Substitutions in a minibinder against a PIN domain protein

The starting design was a minibinder of 69 residues, folded into three helices and set against a largely helical face of its target, a PIN domain-containing protein from the TACK group of archaea. Every structure and binding outcome described here was computed, not measured.

The target sequence: MRSREHSLKVLLDTSFLLPSLGVDVGREVAKGLRGLAEADAEIFYSRFSVLEILWVMARLLREGTFDGDRFSLGLRSVVDGGRYRALEEDTYSYGEGLRLYRLGHRDMIDNILYASSLSHGLGFMTLDRELGKFIGEKGLKDNLMFP

The starting binder sequence: SEEEGLEEIRELIRGLLLDFWELFAAAGFSNEETAEALIDAVERAADDRPDPLYEFAIEFLREELRRRQ

Structure prediction before any mutation:
């Protein structure tokens, strides 16, 4: 397999960022991340996933497993560590995400991530099978990557 | 401290929600549509589990809608 001249570029949905923050999210996510590492993929993330990560933090606080120092270190490794690249958003890709919302796909953050991935020519690594069905039904481009 | 960490999280949430509001507005959503979409997103994240941060976010969005009326 030759990957350097045809590097895979992938936007991660939020679940795939969680292991870097010390959150165990199961075997499917781990499998997907190993596959991307083996392919030497260029990995992107969206600041909208940061919002979803804050909800995970709230859950960890309720369960008594939150560690502020560990979270700060993990988030810094994602944002500042050089392994992940922040996606540069534009109004057009957000508008397309909001169009999906109006067409009936109500998970607004997934809509924005999908639309942004298309706008930047990325694959979109996700567990969201409902999104896959929706884009198929609407005849939209399928750049989804399932683990 | 944990109290200071939680307040920092609240400030991040406020900033992100305002940023999202402006992006939705630029994409043509009305203030009512924006508030509804963002509240739906928070409620989906809560998944019927009470949490002061979800309540904070929802109340913030409702106040922001009132402010923009």
């Amino acid at each position: 397999m030759r990957s350097r001249e045809h590097s895979l570029k992938v936007l991660l949905d939020t679940s795939f960022l969680l292991p870097s923050l010390g959150v165990d999210v199961g075997r499917e996510v781990a499998k997907g991340l190993r596959g991307l590492a083996e392919a030497d993929a260029e990995i992107f993330y969206s600041r909208f996933s940061v919002l979803e990560i804050l909800w995970v933090m709230a859950r960890l606080l309720r369960e008594g497993t939150f560690d502020g120092d560990r979270f700060s270190l993990g988030l810094r490794s994602v944002v500042d560590g050089g392994r992940y690249r922040a996606l540069e958003e534009d109004t057009y890709s957000y508008g397309e995400g909001l169009r999906l919302y109006r067409l009936g796909h109500r998970d607004m953050i997934d809509n924005i991530l999908y639309a942004s991935s298309l706008s930047h020519g990325l694959g979109f690594m996700t567990l969201d099978r409902e999104l896959g069905k929706f884009i198929g039904e609407k005849g939209l481009k399928d750049n989804l990557m399932f683990p | 401290s944990e109290e200071e960490g939680l307040e920092e999280i609240r400030e991040l949430i406020r900033g992100l929600l305002l940023d999202f509001w402006e992006l939705f507005a630029a994409a043509g959503f009305s203030n009512e549509e924006t508030a509804e979409a963002l509240i739906d997103a928070v409620e989906r994240a809560a998944d019927d589990r009470p949490d002061p941060l979800y309540e904070f976010a929802i109340e913030f969005l409702r106040e922001e809608l009132r402010r923009r009326q």

The binder's first helix laid Ile9, Ile13, Leu16 and Phe20 along a hydrophobic strip formed by the target's Phe48, Leu51, Leu54, Trp55 and Met57. Its second and third helices also leaned on that tryptophan. Around this core, the binder's Glu33, Glu36, Asp40 and Asp51 paired with target arginines. Each trial was built on the best design so far, called the reference, and compared with it.

The first trial was Tyr54Val, in the binder's third helix. Modelled with the target, this variant seemed no different as a binder. The tyrosine had rested against target Trp55 and hydrogen-bonded to its backbone, whereas the valine made no lasting contact. Those interactions were apparently dispensable, and the starting design remained the reference.

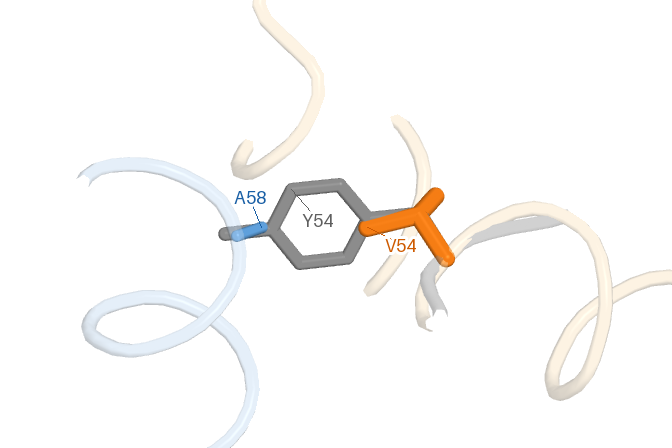
Tyr54Val near target Ala58, with the old binder laid onto the new pose, the old side chain gray, the new one orange and the target residue blue. Each close-up shows one of several predicted models, with close polar atoms joined by dashes; the discussion ignores those that don't recur across predictions.

The second trial combined Leu16Met, in the first helix, with Asp51Tyr, in the loop before the third. Predicted binding went down. Leu16 had touched target Leu51, and Asp51 had formed a salt bridge with target Arg62. The variant could not be placed reliably on the target, so its new contacts were unknown, and either substitution could have been responsible.

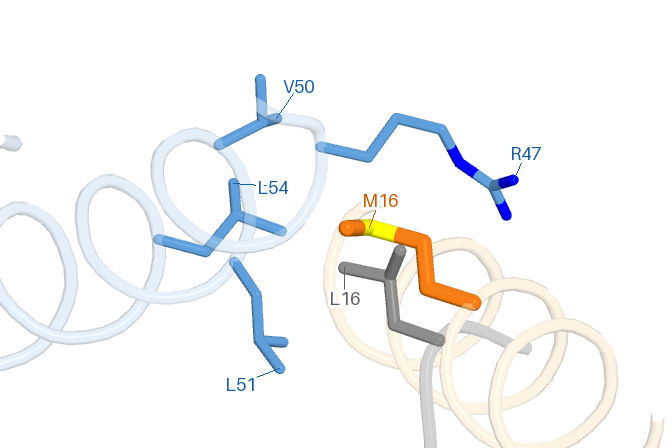
Leu16Met, shown with target Arg47, Val50, Leu51 and Leu54.

The third trial made Asp51Gln alone, and the computed consequence for complex formation was a loss. Glutamine is polar but lacks the negative charge that had paired with target Arg62. Again no dependable binding arrangement emerged, which suggested that this salt bridge helped hold the loop against the target.

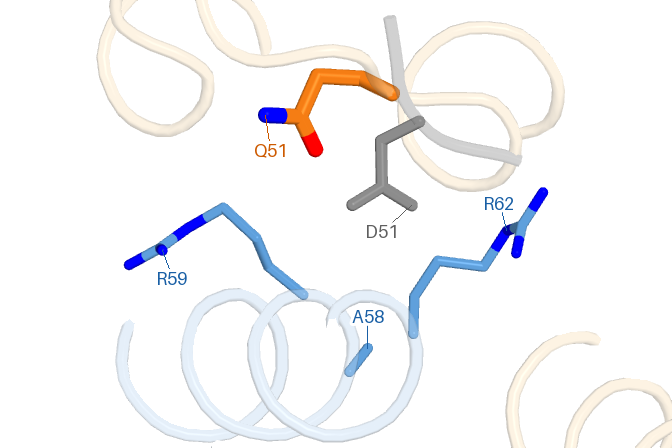
Asp51Gln, shown with target Ala58, Arg59 and Arg62.

The fourth trial, Arg49Glu in the same loop with Glu59Lys in the third helix, was likely a wash for predicted binding. The binder's Arg49 had sat near target Arg59 and Arg62, positive beside positive. Glutamate removed that opposition but found no steady partner, and binder position 59 had none before or after. Although binder Leu23 picked up contact with target Glu89, the pair was not kept.

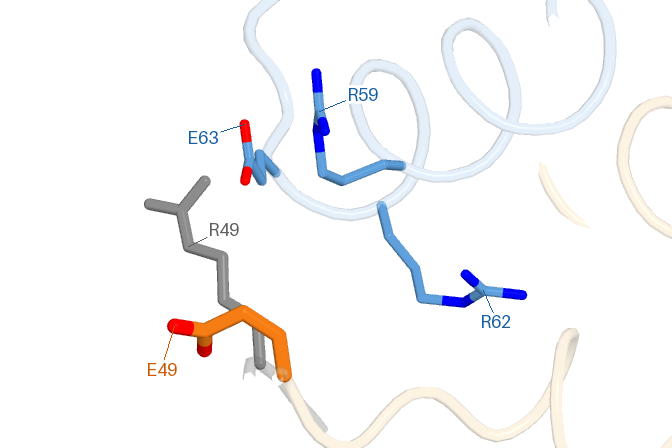
Arg49Glu, shown with target Arg59, Arg62 and Glu63.

In the fifth trial, introducing Ile9Glu into the first helix decreased the binder's predicted affinity. The isoleucine had nestled against target Met57, and with glutamate the binder's placement became uncertain. A charged group gives up favorable interactions with water when it enters a hydrophobic patch, which plausibly explained the loss.

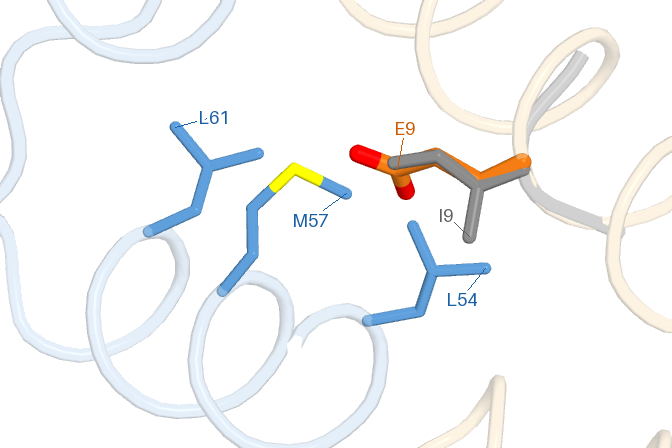
Ile9Glu, shown with target Leu54, Met57 and Leu61.

The sixth trial was Ile13Val, one turn along that helix, and the modelled variant seemed to bind about as well as the reference. Isoleucine had reached target Leu54 and Trp55, while valine, one carbon smaller, reached only Leu54. A branched hydrophobic side chain apparently sufficed even when shortened. The reference did not change.

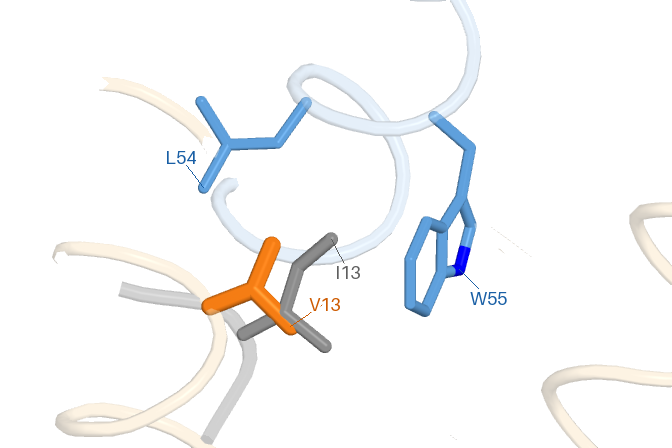
Ile13Val, shown with target Leu54 and Trp55.

With Phe20Tyr and Asp51Ala, the seventh trial, predicted binding fell. Phe20 had lain against target Phe48 and Leu51, and Asp51 had held target Arg62, but the variant gave no trustworthy structure for comparison. Losing the aspartate could have been enough, given the third trial, so the effect of adding a hydroxyl to the ring remained open.

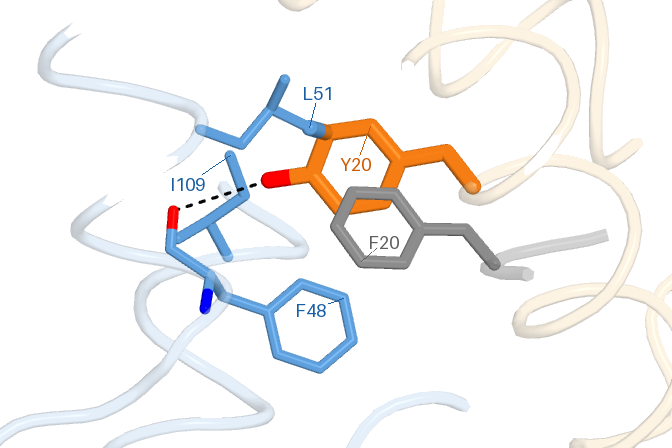
Phe20Tyr, shown with target Phe48, Leu51 and Ile109.

The eighth trial paired Glu2Val, at the start of the first helix, with Arg44Ser, in the second. The computed result was a large gain. Glu2 had only grazed target Leu61, whereas valine settled against it. Arg44 had pressed on target Asp107, while the small serine merely brushed Arg106, Asp107 and Met108. Binder Leu23 also gained contact with target Glu89. A better hydrophobic match at Leu61 may have helped, as may removing a bulky positive group near Arg106, but the two were never separated. Both substitutions entered the reference.

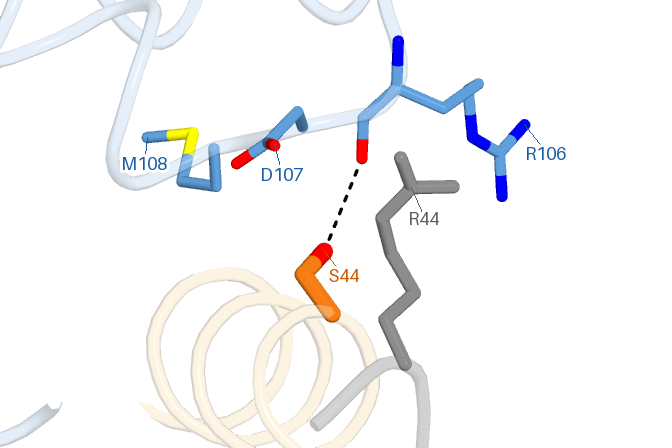
Arg44Ser, shown with target Arg106, Asp107 and Met108.

The ninth trial, Leu6Glu in the first helix, was predicted to be a setback. The leucine had fitted against target Ala58, Leu61 and Arg62. Glutamate exchanged that packing for a salt bridge with Arg62. The new charge pair seemingly did not repay the lost nonpolar contact, and the leucine stayed.

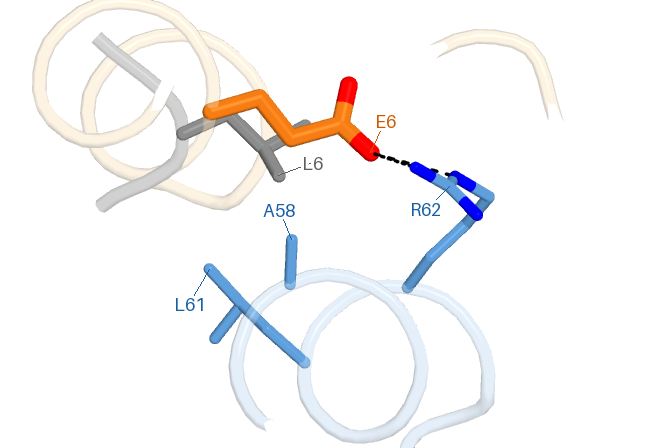
Leu6Glu, shown with target Ala58, Leu61 and Arg62.

In the tenth trial, introducing Leu23Asp near the other end of that helix greatly increased predicted affinity. Leucine had touched target Glu89 and Tyr94. Aspartate stayed against Tyr94 and added a hydrogen bond to it. Meanwhile, binder Phe24 lost contact with target Phe48 and Met108, and binder Arg49 lost a salt bridge with target Glu63. This spot probably suited a short hydrogen-bond acceptor, although the contacts only partly explained so large a gain. Asp23 was carried forward.

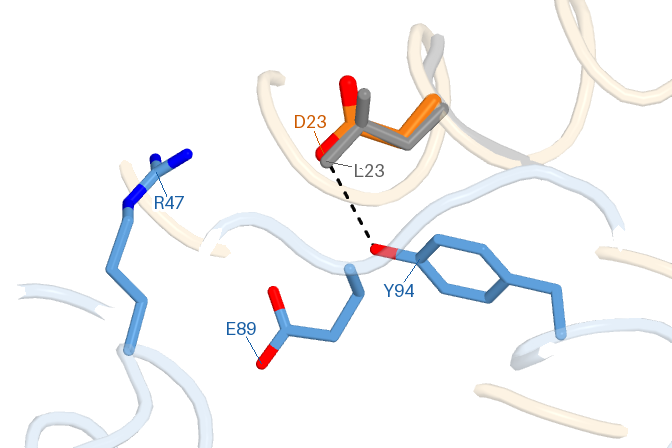
Leu23Asp, shown with target Arg47, Glu89 and Tyr94.

The eleventh trial joined Arg49Gln, in the loop, to Leu53Lys, in the third helix, and the modelled variant appeared to be a weaker binder. Glutamine removed the like charge near target Arg59 but made no stable contact. Leu53 had rested on target Trp55, whereas lysine only skimmed Trp55, Arg59 and Arg62. Target Arg62 lost its contacts with binder Leu6 and Asp51 and now lay near binder Arg10, though binder Phe56 gained contact with Trp55. A lysine beside these arginines may have unsettled the region, but it was not tested alone.

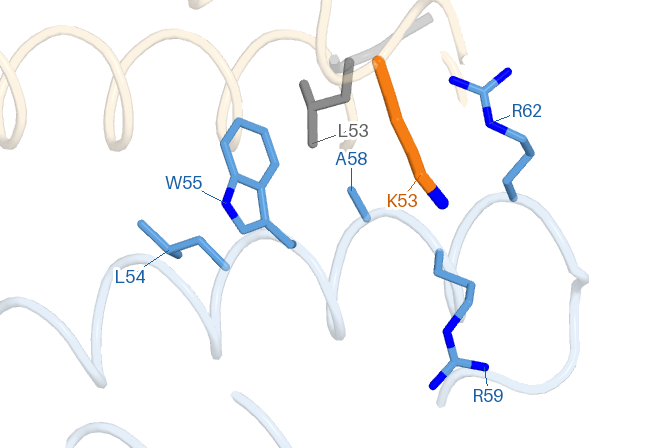
Leu53Lys, shown with target Leu54, Trp55, Ala58, Arg59 and Arg62.

With Leu16Asp, the twelfth trial, predicted binding stayed put. Leucine had covered target Val50 and Leu51, while aspartate scarcely reached Leu54. Elsewhere, binder Ile9 met target Phe71, binder Ala37 met target Met108, and binder Glu33 paired with target Arg102, as binder Asp40 lost its packing against target Tyr101. These shifts may have offset the missing leucine. The reference was unchanged.

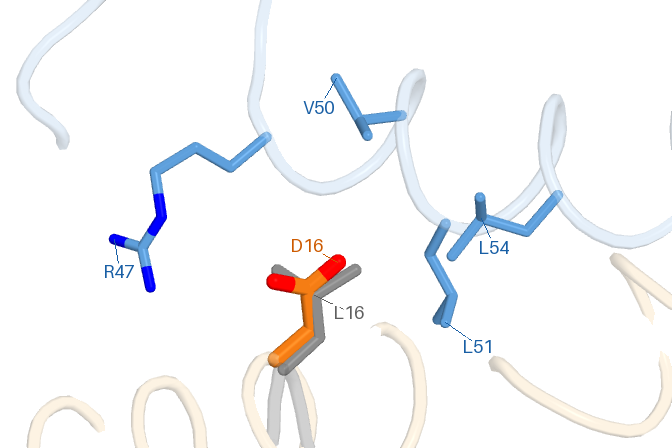
Leu16Asp, shown with target Arg47, Val50, Leu51 and Leu54.

The thirteenth trial combined Phe20His, in the first helix, with Ala46Ser, in the second, and the computed consequence was a large loss. Phenylalanine had contacted target Arg47, Phe48 and Leu51. Histidine kept Arg47 and Phe48 and hydrogen-bonded to Tyr94, but let go of Leu51. Serine lost the alanine's contact with target Trp55. Binder Leu38 gained contact with target Phe48, and binder Asp23 came near the like charge of target Glu89. Both substitutions gave up nonpolar contact, so this trial alone could not divide the blame.

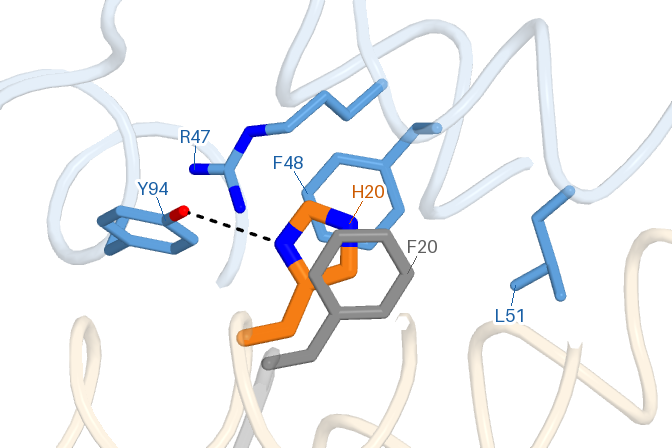
Phe20His, shown with target Arg47, Phe48, Leu51 and Tyr94.

The fourteenth trial, Phe20Val with Ala41Gly, was predicted to be a severe setback. Valine retained target Phe48 but reached neither Arg47 nor Leu51. Position 41, in the second helix, only brushed target Met108 and Ile109 before and after. Binder Phe24 and Glu33 gained contacts, while Ile9, Leu16 and Ala57 lost their hold on target Met57, Val50 and Trp55, respectively. Valine was probably too small to replace the ring, though glycine may also have loosened its helix.

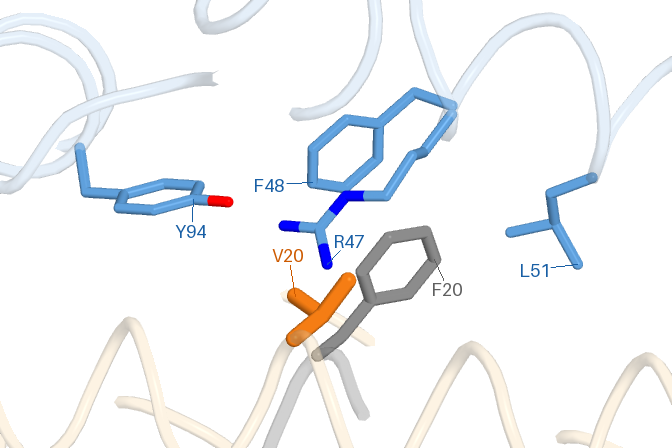
Phe20Val, shown with target Arg47, Phe48, Leu51 and Tyr94.

In the fifteenth trial, introducing Phe20His by itself sharply decreased predicted affinity. Histidine again kept target Arg47 and Phe48 and lost Leu51, while binder Leu53 gained contact with target Ala58. This substitution was therefore sufficient for a large loss without Ala46Ser. Since neither histidine nor valine reached Leu51, the site seemed to call for a large nonpolar ring, and Phe20 stayed.

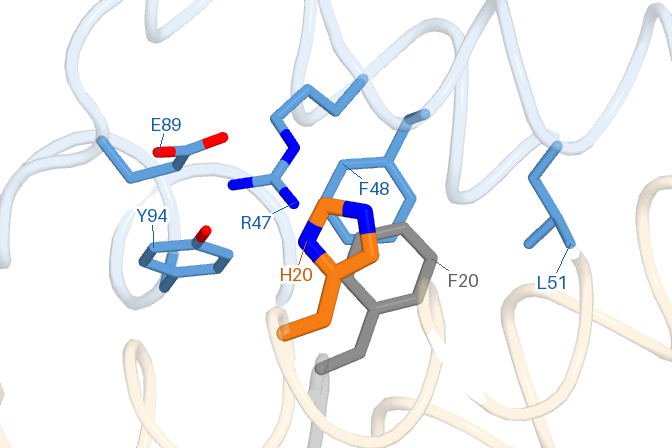
Phe20His, shown with target Arg47, Phe48, Leu51, Glu89 and Tyr94.

The sixteenth trial was Arg49Trp, and in the modelled complex this variant seemed a stronger binder. Where arginine had brought a like charge close to target Arg59, tryptophan lay against that residue. Binder Ala41 also gained contact with target Phe48, and binder Ser44 formed a hydrogen bond with target Asp107. A broad aromatic ring can interact favorably with arginine. Glutamate and glutamine had also removed the positive charge without a gain, so the added packing may have been what mattered, although each had come with a second substitution. Trp49 was kept.

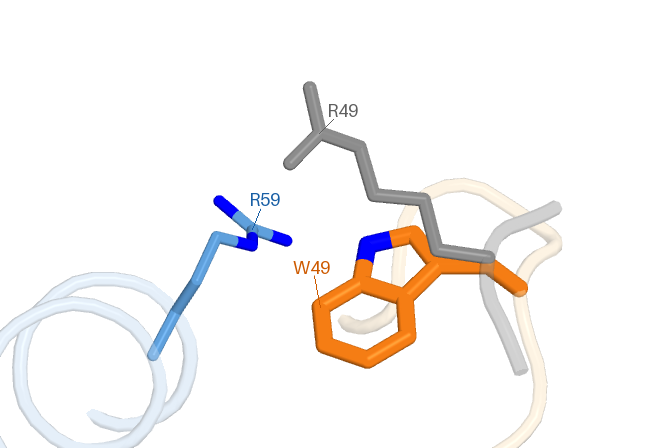
Arg49Trp, shown with target Arg59.

The best design overall thus carried Glu2Val, Leu23Asp, Arg44Ser and Arg49Trp. It was predicted to bind far better than the start, and its interface was modelled with confidence.

Its sequence: SVEEGLEEIRELIRGLLLDFWEDFAAAGFSNEETAEALIDAVESAADDWPDPLYEFAIEFLREELRRRQ

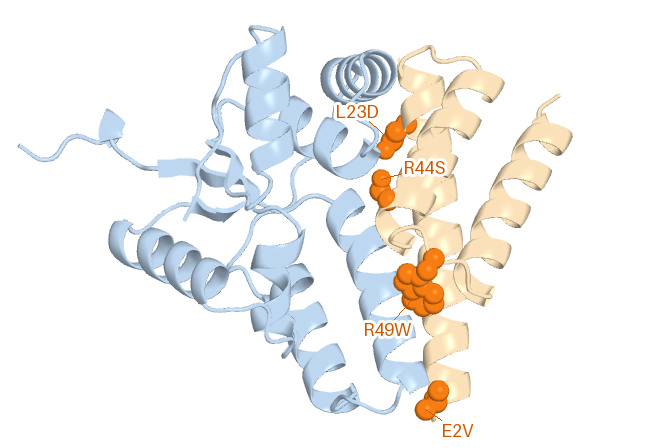
The whole final complex, with the target pale blue, the binder pale orange and the side chains that differ from the start as orange spheres.

Taken together, the predictions favored a binder whose first helix covered the target's hydrophobic strip, with nonpolar side chains at positions 6 and 9 and, above all, phenylalanine at 20, spanning target Arg47, Phe48 and Leu51. Binder Ile13, Val42, Ala45, Ala46, Leu53 and Ala57 surrounded target Trp55. Not every contact was essential, since the binder tolerated valine at 13 or 54 and even aspartate at 16.

Around that core, the predictions favored aspartate at binder position 51, paired with target Arg62, and aspartate at 23, which in the final model lay against target Tyr94 and formed a salt bridge with Arg47. They also favored tryptophan at 49 against target Arg59, and valine at 2 together with serine at 44. The changes to avoid were glutamate at 6 or 9, a smaller or more polar residue at 20, removal of the negative charge at 51 and, less certainly, lysine at 53 beside the target's arginines.